# Side-chain substitutions in a minibinder against a Pseudonocardia STAS domain

The starting design is a 68-residue minibinder that lies along a strand and a helix of its target, a STAS domain-containing protein from Pseudonocardia. All structures and binding changes described here are computed predictions, not observations.

Target sequence: MTNPQGCRLEIEVGERTLVRLSGELDAPDTRSARKLLTAYIRAGTTIVVDLAGVTRVDPSGLAALVDLHELARQQDSRLVVVTGEGGGPAHRALEAAGLTGTVDVRQVLMDG

Starting binder: QEELVDPEYDRETGRVKIEVDLRGLRDEKTKDRLIRALLRKIAEFAEDGDGPHPFVEHLLAIVKALLA

Structure prediction before any mutation:
Amino acid sequence: MTNPQGCRLEIEVGERTLVRLSGELDAPDTRSARKLLTAYIRAGTTIVVDLAGVTRVDPSGLAALVDLHELARQQDSRLVVVTGEGGGPAHRALEAAGLTGTVDVRQVLMDG
Amino acid sequence: QEELVDPEYDRETGRVKIEVDLRGLRDEKTKDRLIRALLRKIAEFAEDGDGPHPFVEHLLAIVKALLA
């Protein structure tokens, strides 16, 4: 079922934490996603945020990614953002905001 | 009544997979149902398990985040 005004989040935890988001990421959903993702930022971990299924990212979503990046640095953790092969809405939004040099942004999953 | 979470644990790899509809978390009644489903899953796994498991710890981490 599609929810054009909502977002789904899938968390898979193993040697690294993979978080897949899909749908539109608005401010309320961004706040919820941030809370859940923060629970998995720990020393010695890598958190991969896969935005390939996200059709729209607004400024709150971009701000959240920056905040999570900084938190990961402070906690001796690593945040990697995956935007999907060929880029996409999330990649273009990050590029337009000048964040691809700050946040570790990739088009494909590592080890994958 | 649909669950918002369908947690999975792969005993061979130790991987935990959890799916959450973020839109449901805006509604307190739906959030309460999610928390209760997570707690039920924790209890079910604990009955079958060998004590503390990564699966239980991850489900608890989500419950704590939702309660904060």

The binder's second strand pairs with the target's, with backbone hydrogen bonds from binder V16, I18 and V20 to target V13, I11 and L9. Alongside, binder R15, K17 and E19 form salt bridges with target E12, E10 and R8. In the binder's first helix, L22 sits between the target's strand and helix, and R26 pairs with target D26 and D29. The binder's third helix rests against target V13, K35, L36 and Y40.

Each mutant is made from, and compared with, the best design so far, called the incumbent.

## 1. Position 25

Binder L25 rests on target S32. Should the binder carry L to I at position 25, its affinity is predicted to hold steady. I25 keeps the same contact, which suggests that either branching pattern fits here. The starting design remains the incumbent.

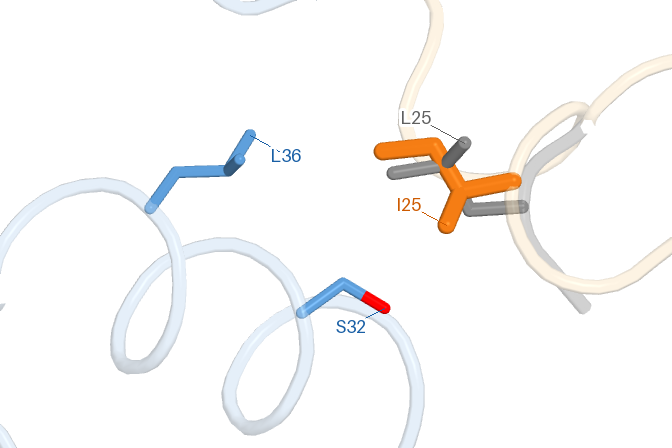
L to I at position 25 near target S32 and L36, with the old side chain gray, the new one orange and target residues blue. The close-ups each come from a single predicted structure, whose polar contacts are dashed; only those that persist from model to model count as bonds in the text.

## 2. Position 16

Binder V16 pairs through its backbone with target V13. The substitution of V to A at position 16 enhances predicted affinity and is carried forward. The backbone bond persists, while binder H58 gains packing on target I11 and a hydrogen bond to Y40. The smaller side chain may let the third helix settle closer.

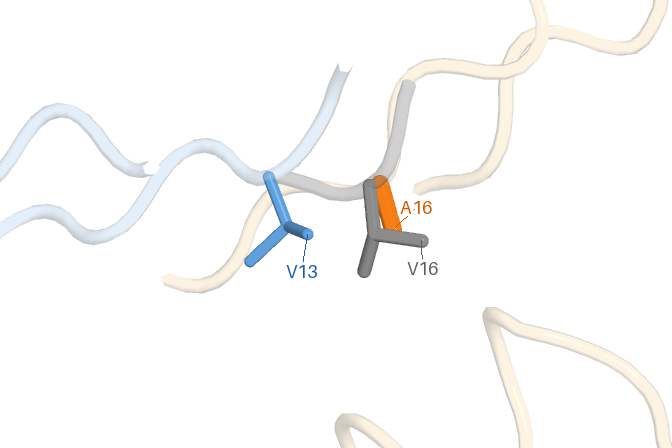
V to A at position 16, beside target V13.

## 3. Positions 61 and 62

This mutant combines A to T at position 61 with I to F at position 62. Binder A61 lies against target Y40, while I62 only grazes target L36 and Y40. The predicted verdict is greatly improved binding, and the mutant becomes the incumbent. T61 contacts target A39 and Y40, and F62 packs against target I11 and L36. The larger side chains probably fill the hydrophobic space between strand and helix better, although their contributions cannot be separated.

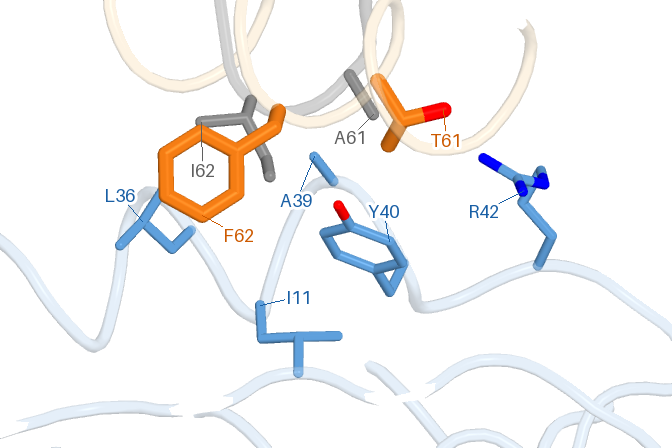
A to T at position 61 and I to F at position 62, with target I11, L36, A39, Y40 and R42.

## 4. Positions 19 and 65

The substitutions are E to D at position 19 and A to R at position 65. Binder E19 pairs with target R8 near the like-charged E10, and A65 touches target L36. This mutant is expected to associate less readily than the incumbent and is set aside. D19 keeps the salt bridge. R65 hydrogen-bonds to target K35 and T38, but binder L66 loses its packing on target L36, so the long arginine may disturb the helix's seating.

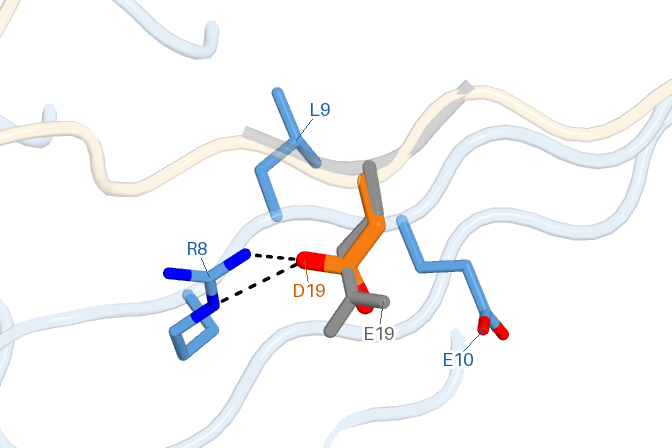
E to D at position 19, with target R8, L9 and E10.

## 5. Position 23

Binder R23 lies on target Q5 and G6 and hydrogen-bonds to the backbone of P4. For R to K at position 23, computed affinity holds steady, and the incumbent stays. K23 only brushes the target, implying that the arginine's contacts with this loop contribute little.

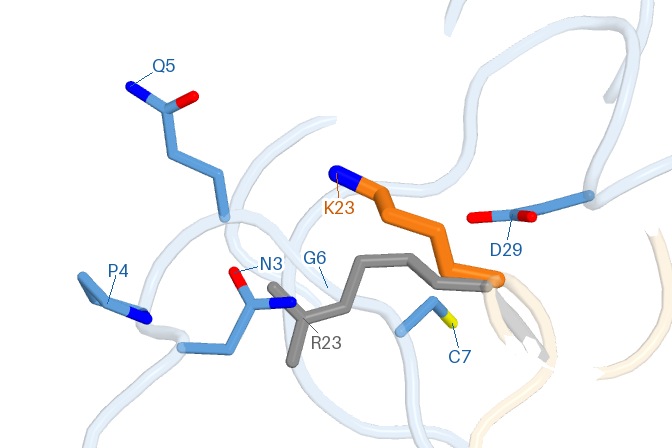
R to K at position 23, with target N3 through C7 and D29.

## 6. Positions 19 and 68

Binder E19 faces target R8 and E10, and A68 skims target K35. Should the binder carry E to D at position 19 and A to M at position 68, its modelled affinity stays about level, so neither is retained. D19 preserves the salt bridge, and M68 scarcely reaches the target. This tolerance of D19 points to R65 as the likelier liability in mutant 4.

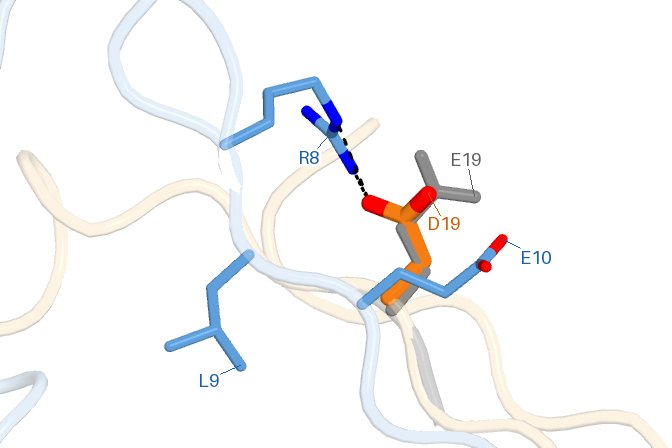
E to D at position 19, opposite target R8, L9 and E10.

## 7. Position 66

Binder L66 packs against target L36. The substitution of L to G at position 66 reduces predicted affinity and is discarded. G66 hardly meets that target leucine. Glycine removes hydrophobic surface and tends to loosen helices, and either effect could account for the loss.

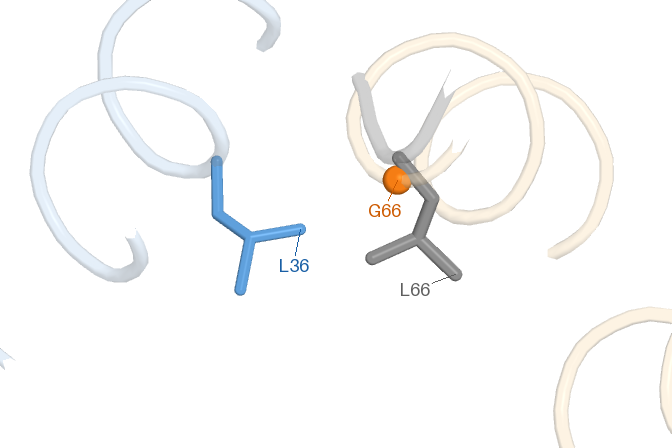
L to G at position 66, beside target L36.

## 8. Positions 18, 26, 58 and 62

This mutant carries I to V at position 18, R to E at position 26, H to Y at position 58 and F to Q at position 62. Binder I18 pairs with target I11, and R26 with target D26 and D29. H58 and F62 together cover target I11, V13, L36 and Y40. The predicted verdict is much weaker binding, and the incumbent stands. No reliable bound arrangement emerges, so contacts cannot explain the result. An acid facing acids and a polar amide in a hydrophobic site are plausible causes.

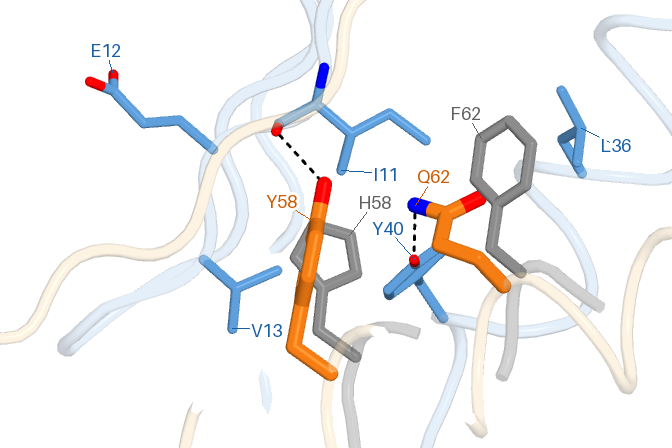
H to Y at position 58 and F to Q at position 62, with target I11, E12, V13, L36 and Y40.

## 9. Positions 22 and 65

Here L to M at position 22 accompanies A to W at position 65. Binder L22 nestles against target C7, L9 and D29, and A65 against target L36. The mutant is predicted to associate far less readily than the incumbent and is dropped. Both new side chains touch more of the target, yet binder R23, L25 and R26 each lose a contact. The new shapes may displace the first helix, though neither substitution is tested alone.

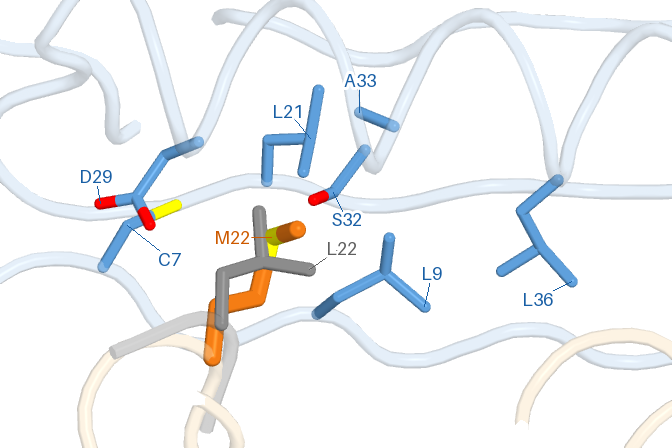
L to M at position 22, among target C7, L9, D29, S32 and A33.

## 10. Positions 22 and 68

Binder L22 sits on target C7, L9 and D29, while A68 just reaches target K35. With L to F at position 22 and A to F at position 68, predicted affinity declines, and the incumbent is kept. F22 extends to target L21, L25, A33 and L36, while F68 makes little contact. Binder L25 and R26 lose packing, suggesting that the ring at 22 enters at its neighbours' expense.

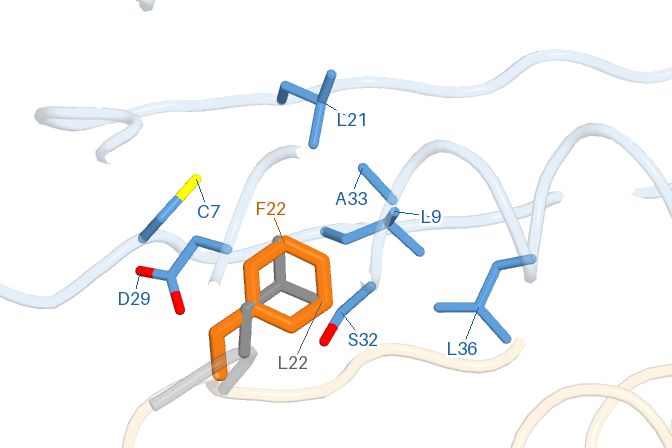
L to F at position 22, among target C7, L9, L21, D29, A33 and L36.

## 11. Positions 19 and 23

Binder E19 bridges to target R8, and R23 lies along target P4 to G6. Should the binder carry E to T at position 19 and R to K at position 23, its expected affinity is about the same, leaving the incumbent in place. Both new residues make only glancing contact. Losing the salt bridge may be offset by relief of repulsion from target E10.

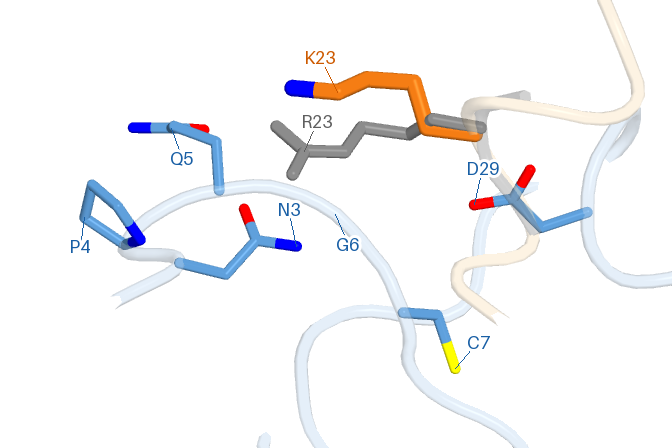
R to K at position 23, near target N3 through C7 and D29.

## 12. Positions 19 and 21

E to T at position 19 now joins D to L at position 21. Binder E19 contacts target R8 and E10, whereas D21 only grazes target C7 and R8. The pair enhances computed affinity and is carried forward. T19 and binder L21 both pack against target R8, whose aliphatic stem can accept nonpolar partners. Since T19 brings no gain in mutant 11, the leucine probably matters, alone or together with it.

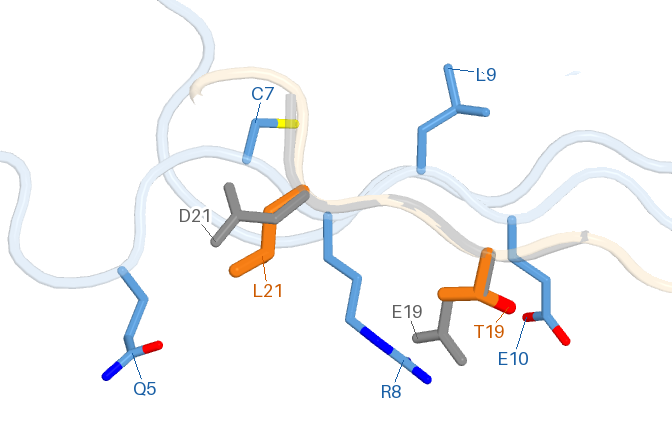
E to T at position 19 and D to L at position 21, with target Q5 and C7 through E10.

## 13. Position 21

Binder L21 leans on target R8. For L to I at position 21, the predicted verdict is steady binding, so leucine stays. I21 keeps that contact and adds target Q5, while binder L25 slips off target S32. Either aliphatic shape appears adequate.

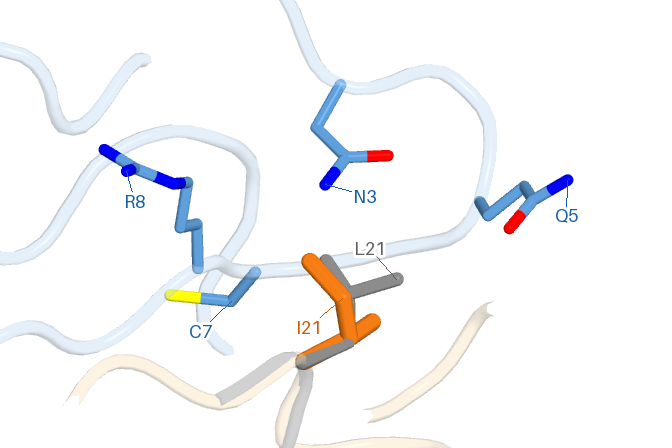
L to I at position 21, with target N3, Q5, C7 and R8.

## 14. Positions 51 and 54

The substitutions G to P at position 51 and P to R at position 54 replace binder residues with no lasting target contact, in a loop and the third helix respectively. The mutant is expected to associate more readily than the incumbent and succeeds it. R54 packs against target V13 and G14, and binder E57 gains a salt bridge to target R42. P51 stays off the interface. The gain may reflect a wider contact surface, a stiffer loop or both.

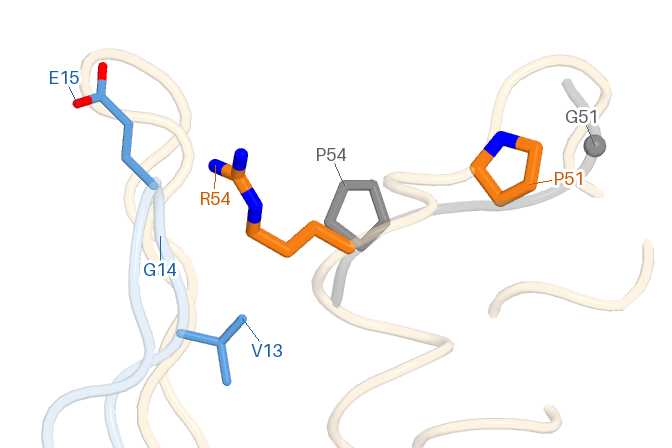
G to P at position 51 and P to R at position 54, with target V13, G14 and E15.

## 15. Positions 2, 17, 26 and 54

This mutant has E to D at position 2, K to R at position 17, R to G at position 26 and R to I at position 54. Binder E2 is off the interface, K17 pairs with target E10, R26 with target D26 and D29, and R54 covers target V13 and G14. Predicted affinity holds steady, and none is adopted. R17 bridges to target E10 and E12, and I54 preserves the packing, although binder E57 loses its salt bridge. G26 loses contact, but binder R23 takes over its acidic partners, perhaps compensating.

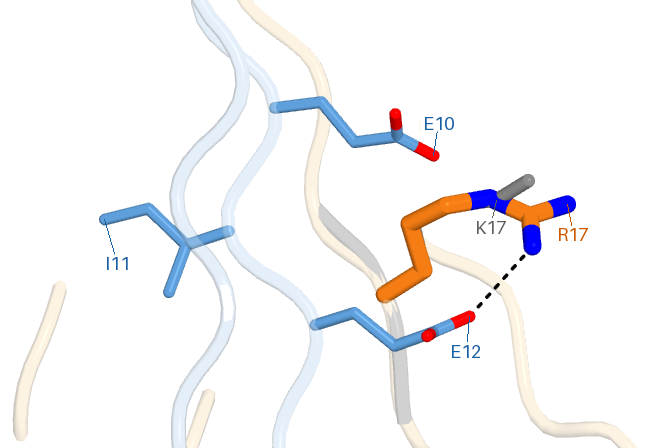
K to R at position 17, with target E10, I11 and E12.

## 16. Positions 17, 58, 62 and 68

The substitutions are K to R at position 17, H to F at position 58, F to Y at position 62 and A to W at position 68. Binder K17 pairs with target E10, H58 hydrogen-bonds to target I11 and Y40, F62 covers target I11 and L36, and A68's backbone bonds to target K35. Should the binder carry all four, its affinity is predicted to fall, so the incumbent remains. F58 still packs but lacks histidine's side-chain hydrogen bonds, W68 loses the backbone bond, and binder L21 and R54 lose their earlier packing. These losses may outweigh Y62's added contact with target Y40.

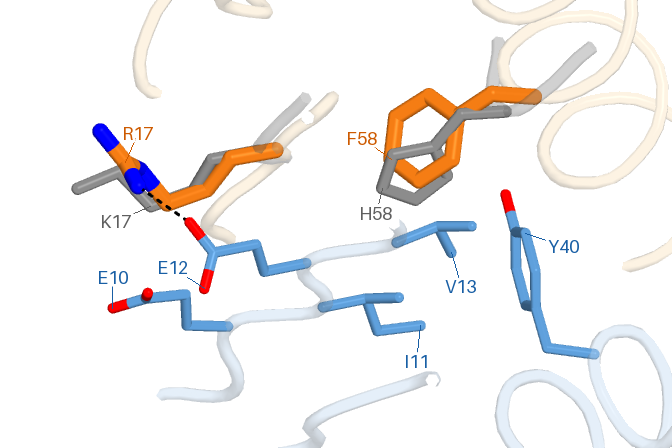
K to R at position 17 and H to F at position 58, with target E10 through V13 and Y40.

## 17. Positions 15 and 22

Binder R15 rests on target E12, and L22 on target C7, L9 and D29. Combining R to E at position 15 with L to V at position 22 reduces modelled affinity, and the mutant is rejected. Binder E15 places a negative charge beside target E12, while V22 keeps leucine's partners and also touches target L25. Repulsion is a likely cause, though the shorter valine may also fit less well.

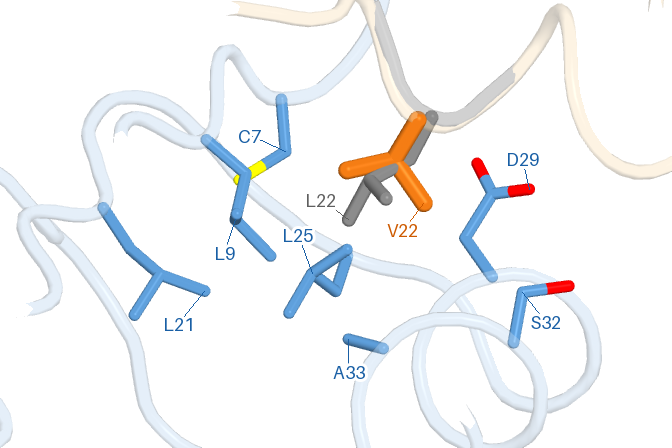
L to V at position 22, among target C7, L9, L25 and D29.

## 18. Positions 1, 17, 23 and 34

This mutant carries Q to S at position 1, K to R at position 17, R to K at position 23 and L to T at position 34. Binder K17 pairs with target E10, R23 touches target P4 and Q5, and Q1 and L34 make no stable contact. The predicted verdict is improved binding, and all four are carried forward. R17 shifts the salt bridge to target E12, K23 retains target Q5, and S1 and T34 stay clear of the target. The contacts do not readily explain the gain, as R17 also occurs in mutants 15 and 16.

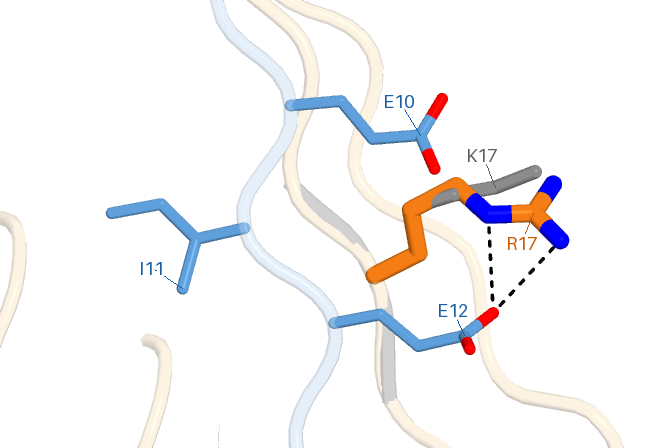
K to R at position 17, opposite target E10, I11 and E12.

## 19. Positions 17 and 22

R to E at position 17 is combined with L to K at position 22. Binder R17 pairs with target E12, and L22 fits against target C7, L9 and D29. The mutant is predicted to associate far less readily than the incumbent and is discarded. E17 confronts target E10 and E12. K22 gains a salt bridge to target D29 but abandons L9, and binder R26 loses its bridge to target D26. Repulsion and lost hydrophobic packing probably act together.

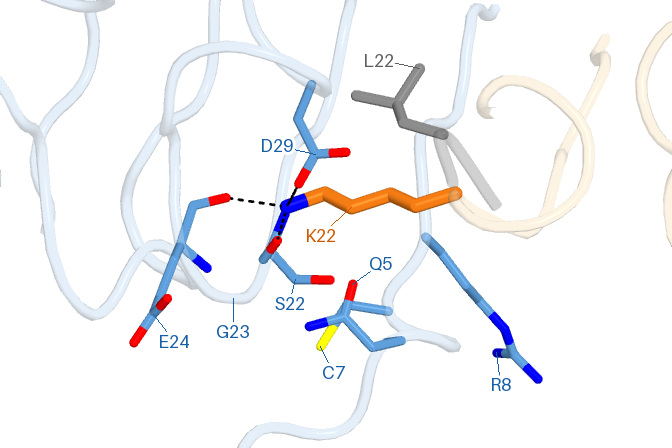
L to K at position 22, with target C7, R8, S22, E24 and D29.

## The resulting design and the target's preferences

Mutant 18 is the best design overall and is predicted to bind far better than the start. It accumulates the substitutions of mutants 2, 3, 12, 14 and 18.

Final binder: SEELVDPEYDRETGRARITVLLKGLRDEKTKDRTIRALLRKIAEFAEDGDPPHRFVEHLLTFVKALLA

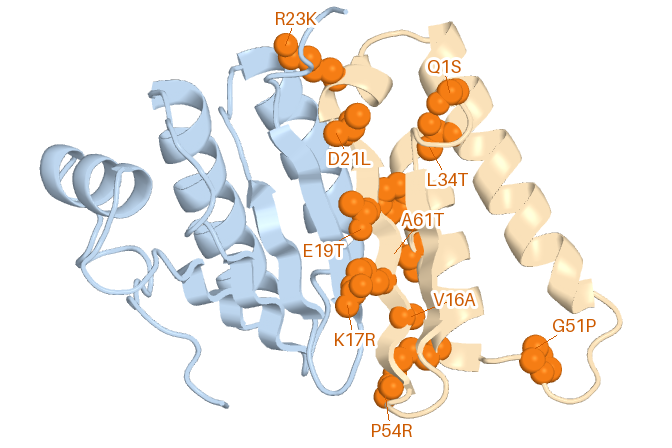
The final complex, with the target pale blue, the binder pale orange and side chains that differ from the start as orange spheres.

The predictions favor a binder that pairs its backbone with target C7, L9, I11 and V13 and fills the hydrophobic surface between that strand and the neighbouring helix. On the binder's third helix, this means T61 with F62, the pair giving the largest predicted gain, supported by a hydrogen-bonding histidine at 58, a small residue at 65 and leucine at 66. P51 with R54 is favored at the edge of the interface.

Along the binder's strand, the predictions favor alanine at 16, positive residues at 15 and 17 facing target E10 and E12, and threonine at 19 with an aliphatic residue at 21 against target R8. Leucine is preferred at 22, and a nearby positive charge appears to suit target D26 and D29. Binder positions 23 and 25 tolerate conservative substitutions.

The predictions disfavor glycine at 66. They also argue against acids at 15 or 17, bulk at 65, and replacement of L22, H58 or F62, although that evidence comes only from combined substitutions. Added contacts offer no assurance of better predicted binding when neighbouring residues lose theirs.